Interviewer: What chemical problem does this site pose?

Designer: The target, a DUF2493 domain-containing protein from Pseudomonadota, presents a strand where greasy and charged side chains alternate, beside a pair of leucines. A nanobody has to cover the nonpolar surface without leaving polar groups buried and unpaired. Every structure and effect here comes from a computed model of the interface, not from measurement.

Interviewer: The target sequence is: MCARPVSERPFLRVLVTGSTTWDNPETIRRALSQLPPHSVIVTGDTPGADACAIAVATGLGLTVQRMKKNRADQRAFPGEAWRGLNERMLATGIDLVLAFHADYGQPGCARGTVHMVELAGKSGTEVRIFRT

The starting nanobody is: EVQLVESGGGLVQPGGSLRLSCAASGFTFSSSSMSWVRQAPGKGLEWIGRIYKSGVVDYNPSLKSLVTISRDNSKNTLYLQMNSLRAEDTATYYCARVGIVVDGSSPLAEDYWGQGTTVTVSS

Here is the predicted structure of the unmutated complex.
């Protein structure tokens, strides 16, 4: 049993999303290395940005919370279960979204990233987008 | 409609302290990251810091020892405490909501800004 001071919340919960073809771990490393110690990285479980973020975060000693699409996502969004996953990841309490997608901003591209940015915008959650 | 209204500015003597407030409305303040930014007369914008919804603050390293950013979600209010003020701290101080930043580390991609409140540090 112990009481903790209110000012001892030294970490962020950071959602990483982006391209399944993202292959530049250094961009991710620069972004994650600036976070407070003990920050939690929330990711999906796909290749590219998710996989890079898991590897980088682990090497930096940050906690990683990996999340996967589930049956409820598929039922809520048939054929687009990634929408349900995005909702669930953001709902875990996210301070900052980091998105890594070379094609962000091109019409018809980056549908998952655009969706996450829309969700974060509705809740006022900060988003940083990296295209390179 | 998003509104941000700064207050608490005025004339202060060197060495003094001042607390600025920013009243927020038109969005879910408790879920948003917020920033303070200042602009001295004739100068560019200088980012002061950003507070996340969790209460964690990311400060401009050159100002970290001089300022404290805090928030009171029950009052939808953002604060900037400034201590040991000097003439070079004379500026218009803005609160802003942090939005989306593309390809940058710039804190100045804020999507909504207040009108600013002026702090003058003078003898």
């Amino acid at each position: 049993m112990c009481a903790r001071p209110v000012s001892e919340r030294p970490f962020l919960r950071v959602l990483v999303t982006g391209s399944t073809t993202w292959d530049n771990p250094e961009t991710i490393r620069r972004a994650l290395s600036q976070l407070p110690p003990h920050s939690v990285i929330v990711t999906g479980d796909t290749p590219g940005a998710d996989a890079c973020a898991i590897a980088v975060a682990t090497g930096l000693g940050l906690t990683v919370q990996r999340m996967k699409k589930n049956r409820a996502d598929q039922r809520a969004f048939p054929g687009e279960a990634w929408r349900g996953l995005n909702e669930r990841m953001l709902a875990t309490g996210i301070d900052l979204v980091l998105a890594f997608h070379a094609d962000y901003g091109q019409p018809g591209c980056a549908r998952g990233t655009v969706h996450m940015v829309e969700l974060a915008g509705k809740s006022g959650t900060e988003v940083r987008i990296f295209r390179t | 409609e998003v509104q941000l209204v700064e207050s608490g500015g005025g004339l202060v003597q060197p060495g003094g302290s001042l607390r600025l407030s920013c009243a927020a409305s038109g969005f879910t303040f408790s879920s948003s990251s917020m920033s303070w930014v200042r602009q001295a007369p004739g100068k560019g914008l200088e980012w002061i810091g950003r507070i996340y919804k969790s209460g964690v603050v990311d400060y401009n390293p050159s100002l970290k020892s001089l300022v404290t950013i805090s928030r009171d979600n029950s009052k939808n209010t953002l604060y900037l405490q400034m201590n040991s003020l000097r003439a070079e701290d004379t500026a218009t101080y803005y609160c802003a909501r942090v939005g989306i930043v593309v390809d940058g580390s710039s804190p100045l991609a804020e999507d909504y800004w207040g009108q600013g409140t002026t702090v003058t540090v003078s003898s």

Numbering runs sequentially along each chain, with no antibody scheme. What does the binder swap V102L do?

Designer: V102, in CDR3, rests against the target's I129 and R131. The mutant scores level with the start, which remains the reference, our best design so far. Leucine keeps both partners, while a nearby backbone bond and a contact with target V117 drop out. Extra bulk seems to buy nothing.

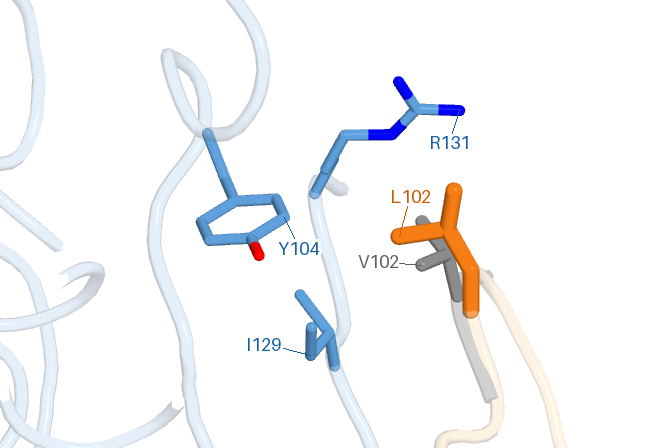
V102L is shown with the old side chain in gray, the new in orange, and target Y104, I129 and R131 in blue. These views use one predicted model apiece and draw its polar contacts as dashes; only those that persist from model to model count as bonds in the text.

Interviewer: What about S31N+V98E?

Designer: S31 in CDR1 grazes target residues S123 to T125, and V98 in CDR3 lies against target E126. The prediction is essentially unchanged, so neither is kept. N31 hydrogen-bonds to the S123 backbone, while E98 puts a negative charge near E126. A gain and a cost may cancel.

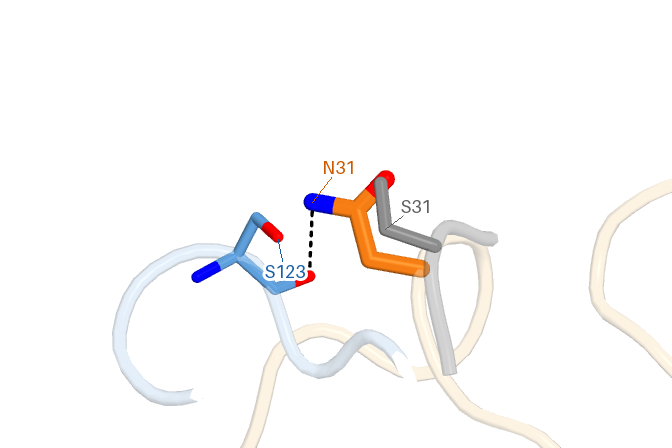
S31N is shown beside target S123.

Interviewer: And R50Y?

Designer: R50 in CDR2 forms a salt bridge with target E126, though it sits near the target's positive R128. Tyrosine is predicted to weaken binding and is dropped. No reliable complex emerges, so blaming the lost charge pair is only an inference.

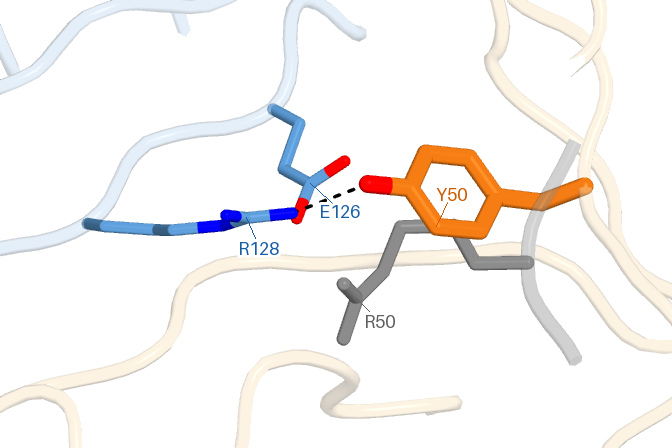
R50Y is shown with target E126 and R128.

Interviewer: How does D103E fare?

Designer: D103 in CDR3 bonds to the backbone of target I129 and R131 and pairs with the charge of R131. Glutamate comes out ahead and becomes the reference. It keeps the I129 bond and lies against target I129 and F130, while binder S105 now hydrogen-bonds to R131. The longer side chain probably fits this stretch better.

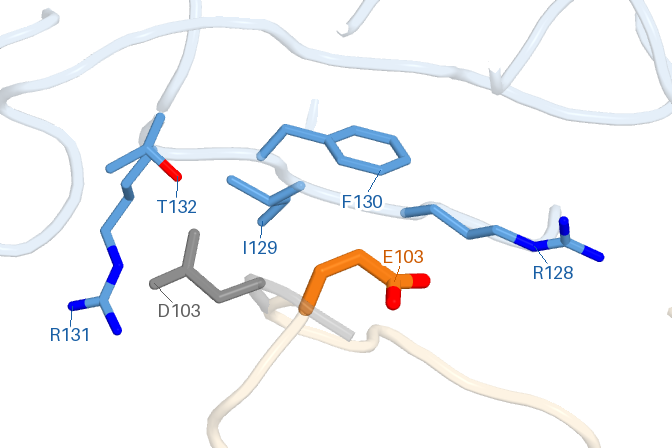
D103E is shown along target residues R128 to T132.

Interviewer: What happens with G99Y+E103M?

Designer: These CDR3 residues make backbone bonds to target V127 and I129, respectively. The mutant scores below the reference and is set aside. Both bonds survive, Y99 reaches target G121, and M103 covers the same residues as glutamate. Lost flexibility or lost charge could matter, but the swaps cannot be separated.

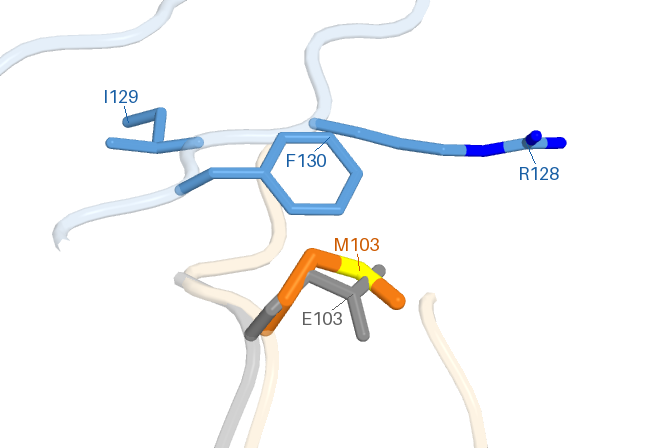
E103M is shown with target R128, I129 and F130.

Interviewer: And I100Q?

Designer: I100 in CDR3 nestles against the target's V117 and V127. Glutamine is expected to hurt, so isoleucine stays. The V117 contact disappears and the nanobody shifts, bringing its V101 against target R128. A polar amide probably suits this greasy patch poorly.

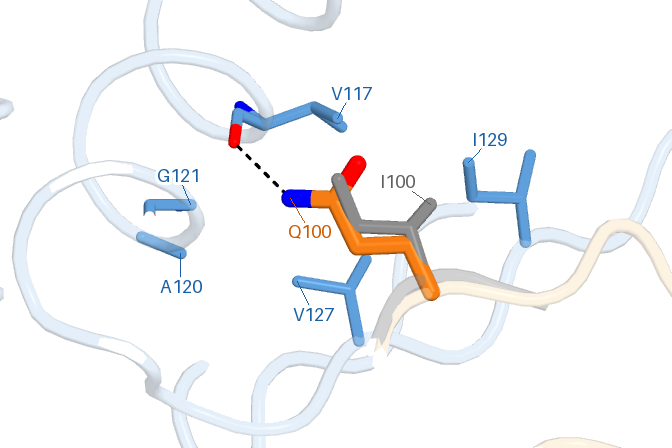
I100Q is shown among target V117, A120, G121, V127 and I129.

Interviewer: What of S32Q+V98K?

Designer: S32 in CDR1 only brushes target S123 and G124, while V98 leans on target E126. The pair comes out behind and is dropped. Lysine might look like a natural partner for E126, but the binder's placement is too uncertain to explain the result.

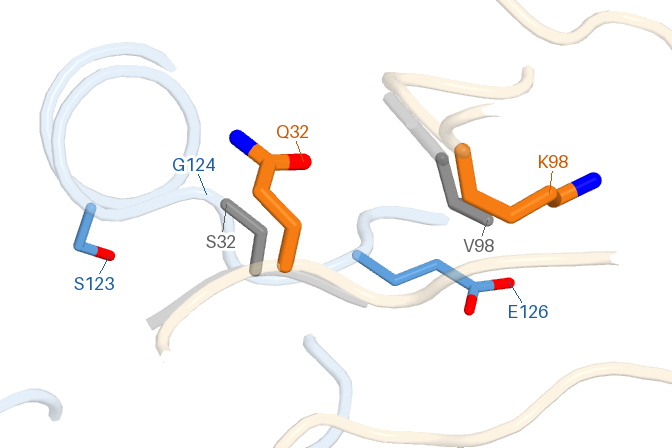
S32Q+V98K is shown with target S123, G124 and E126.

Interviewer: How about V57T+V102F?

Designer: V57 in CDR2 has no lasting contact, and V102 currently touches target Y104, I129 and R131. The mutant roughly ties with the reference, which stands. T57 stays uninvolved and F102 meets the same partners. Neighbouring packing grows, but binder S105 loses its bond to R131, perhaps an even trade.

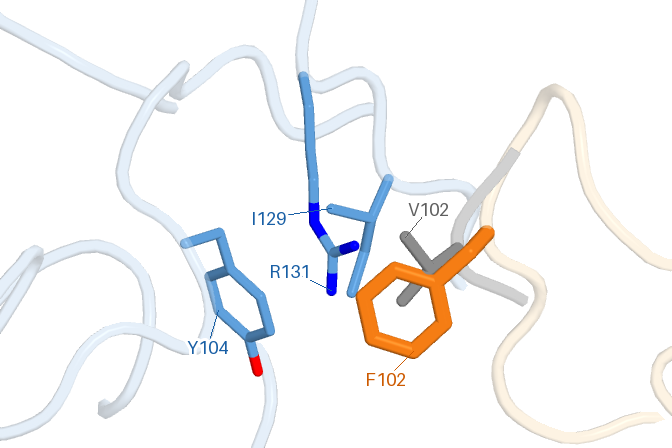
V102F is shown against target Y104, I129 and R131.

Interviewer: What does V101T do?

Designer: V101 in CDR3 pairs its backbone with target V127 and I129. Threonine is predicted to strengthen binding and is carried forward. The contacts are unchanged and do not explain why. Possibly its branched shape preserves the strand while its hydroxyl suits the polar surroundings.

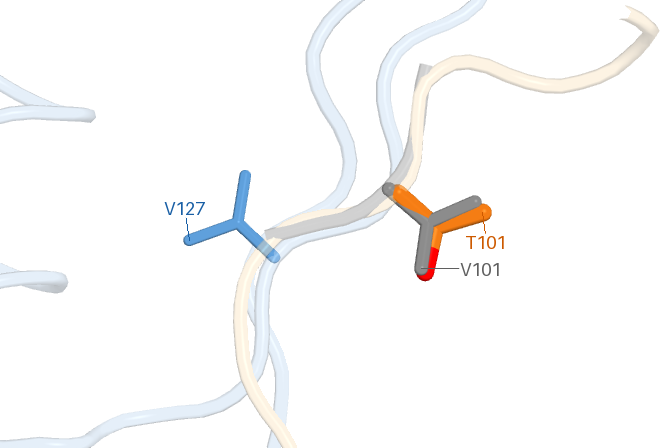
V101T is shown beside target V127.

Interviewer: And Y52F?

Designer: Y52 in CDR2 sits on target L12 and D95 and hydrogen-bonds to target R128. Phenylalanine scores above the reference and joins it. The hydrogen bond goes, but the ring now also meets target L96, suggesting that nonpolar packing matters more than the hydroxyl.

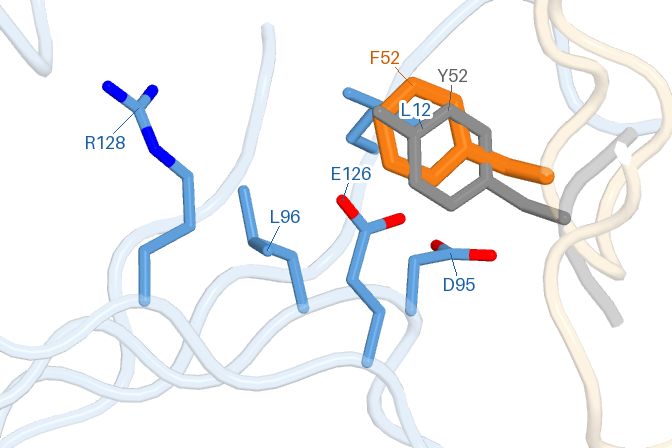
Y52F is shown with target L12, D95, L96, E126 and R128.

Interviewer: What about S31H?

Designer: S31 still only skims target S123 to T125. Histidine is expected to make no real difference and is not kept. Like asparagine, it touches S123 and bonds to its backbone. At the rim, such a bond may merely replace one with water.

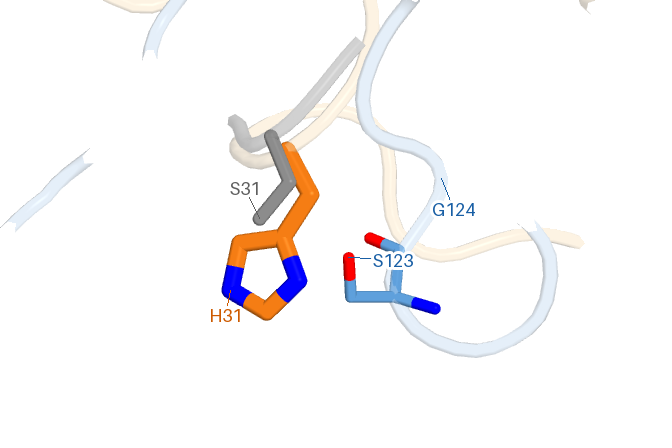
S31H is shown near target S123 and G124.

Interviewer: How does R50K+F52H fare?

Designer: R50 pairs with target E126, and F52 covers target L12, D95 and L96. This mutant comes out far behind and is discarded. Lysine preserves the salt bridge, whereas histidine retains only L12. That casts suspicion on the smaller, more polar ring, although neither swap is isolated.

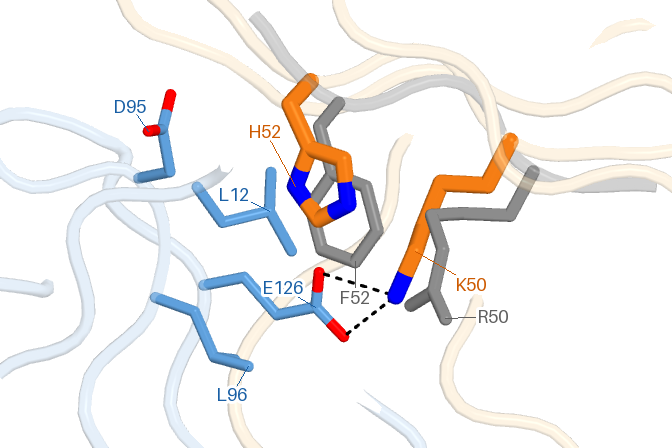
R50K+F52H is shown with target L12, D95, L96 and E126.

Interviewer: And S33A?

Designer: S33 in CDR1 hydrogen-bonds to target E126. Alanine is predicted to weaken binding greatly, so serine stays. A33 scarcely reaches E126, and a salt bridge that binder E103 makes with target R128 in the reference also vanishes. The hydroxyl probably satisfies a carboxylate that the binder partly shields from water.

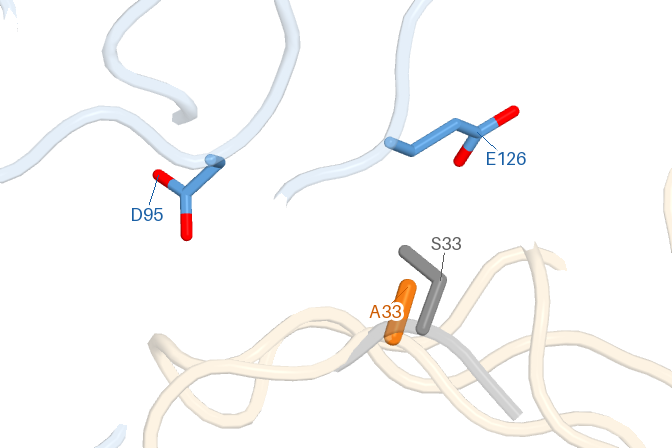
S33A is shown with target D95 and E126.

Interviewer: What happens with S32Y+G55S?

Designer: S32 lightly touches target G124, and G55 in CDR2 has no regular partner. Together the swaps are expected to help, and both enter the reference. Y32 settles against G124, S55 makes no steady contact, and binder K53 gains a hydrogen bond to target T125. Either ring packing or a change in CDR2 shape could be responsible.

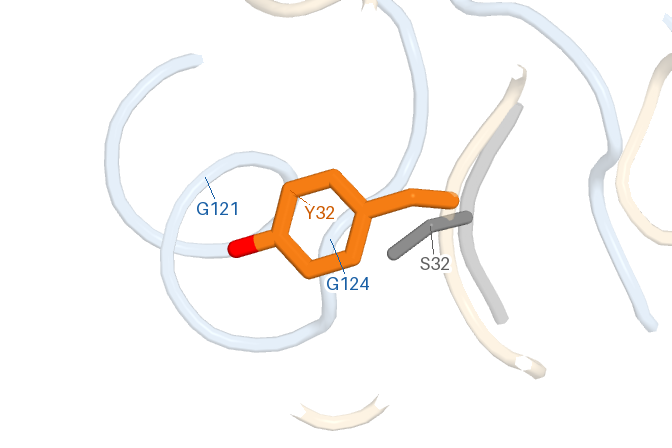
S32Y is shown beside target G121 and G124.

Interviewer: What does Y32Q do?

Designer: Y32 lies on target G124. The mutant scores below the reference, so tyrosine remains. Glutamine still touches G124 and even bonds to its backbone. A broad ring may cover the flat surface at a glycine better than a flexible amide can.

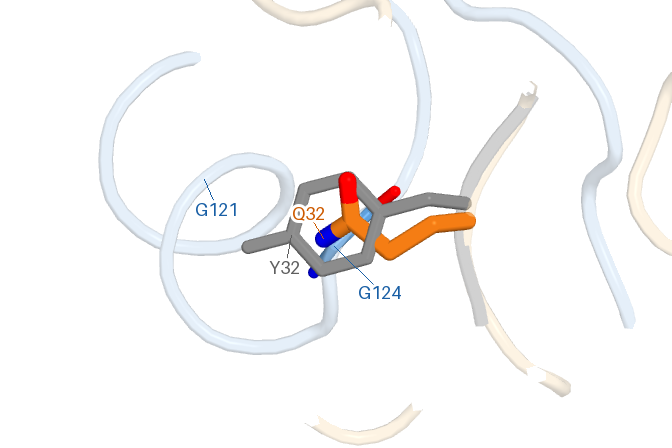
Y32Q is shown beside target G121 and G124.

Interviewer: And F52Y?

Designer: F52 contacts target L12, D95 and L96. Restoring tyrosine comes out about even, and phenylalanine stays. Y52 touches both leucines and regains its bond to target R128, while binder E103 loses its salt bridge there. Phenylalanine's earlier advantage therefore seems to depend on context.

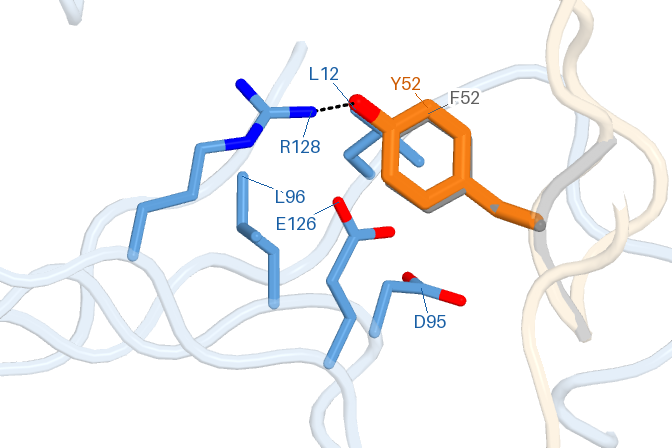
F52Y is shown with target L12, D95, L96, E126 and R128.

Interviewer: How about V56I+T101P?

Designer: V56 in CDR2 rests on target P10, F11 and L12, and T101 bonds to the backbone of target V127 and I129. The pair is expected to hurt badly and is rejected. There is no dependable structure to inspect. Proline lacks the backbone NH needed for strand pairing, making it the likelier cause, but isoleucine may contribute.

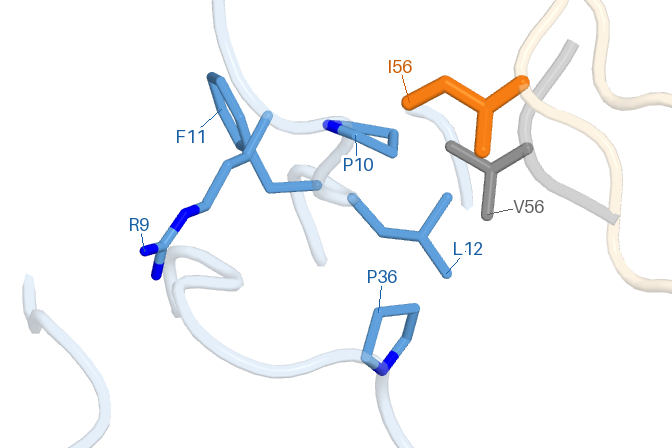
V56I is shown with target R9, P10, F11, L12 and P36.

Interviewer: Which design is best overall?

Designer: The one carrying S32Y+Y52F+G55S+V101T+D103E. It scores far above the start, with a confidently predicted interface.

Its sequence is: EVQLVESGGGLVQPGGSLRLSCAASGFTFSSYSMSWVRQAPGKGLEWIGRIFKSSVVDYNPSLKSLVTISRDNSKNTLYLQMNSLRAEDTATYYCARVGITVEGSSPLAEDYWGQGTTVTVSS

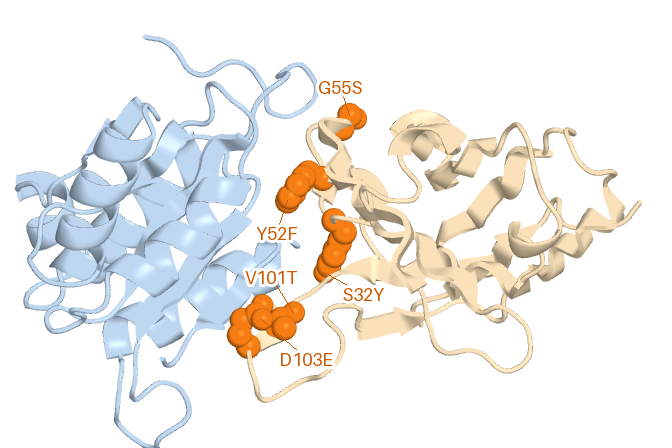
The final complex is shown with the target in pale blue, the binder in pale orange, and side chains that differ from the start as orange spheres.

Interviewer: So what does this target want from a binder?

Designer: The predictions favor a CDR3 whose backbone at 99, 101 and 103 pairs with the target strand at V127 and I129. Along that binder stretch, they prefer a greasy isoleucine at 100, threonine at 101 and glutamate at 103, while 102 accepts several nonpolar sizes. Around target E126, they favor a small hydroxyl at binder position 33 and arginine at 50. They also favor phenylalanine or tyrosine at 52 over the target's leucines, and tyrosine at 32 over its G124.

They argue against removing the binder's hydroxyl at 33, or placing tyrosine at 50 or glutamine at 100. Histidine at 52 and proline at 101 look risky too, though each appears only in a double swap. An extra hydrogen bond at the rim brings no predicted gain by itself.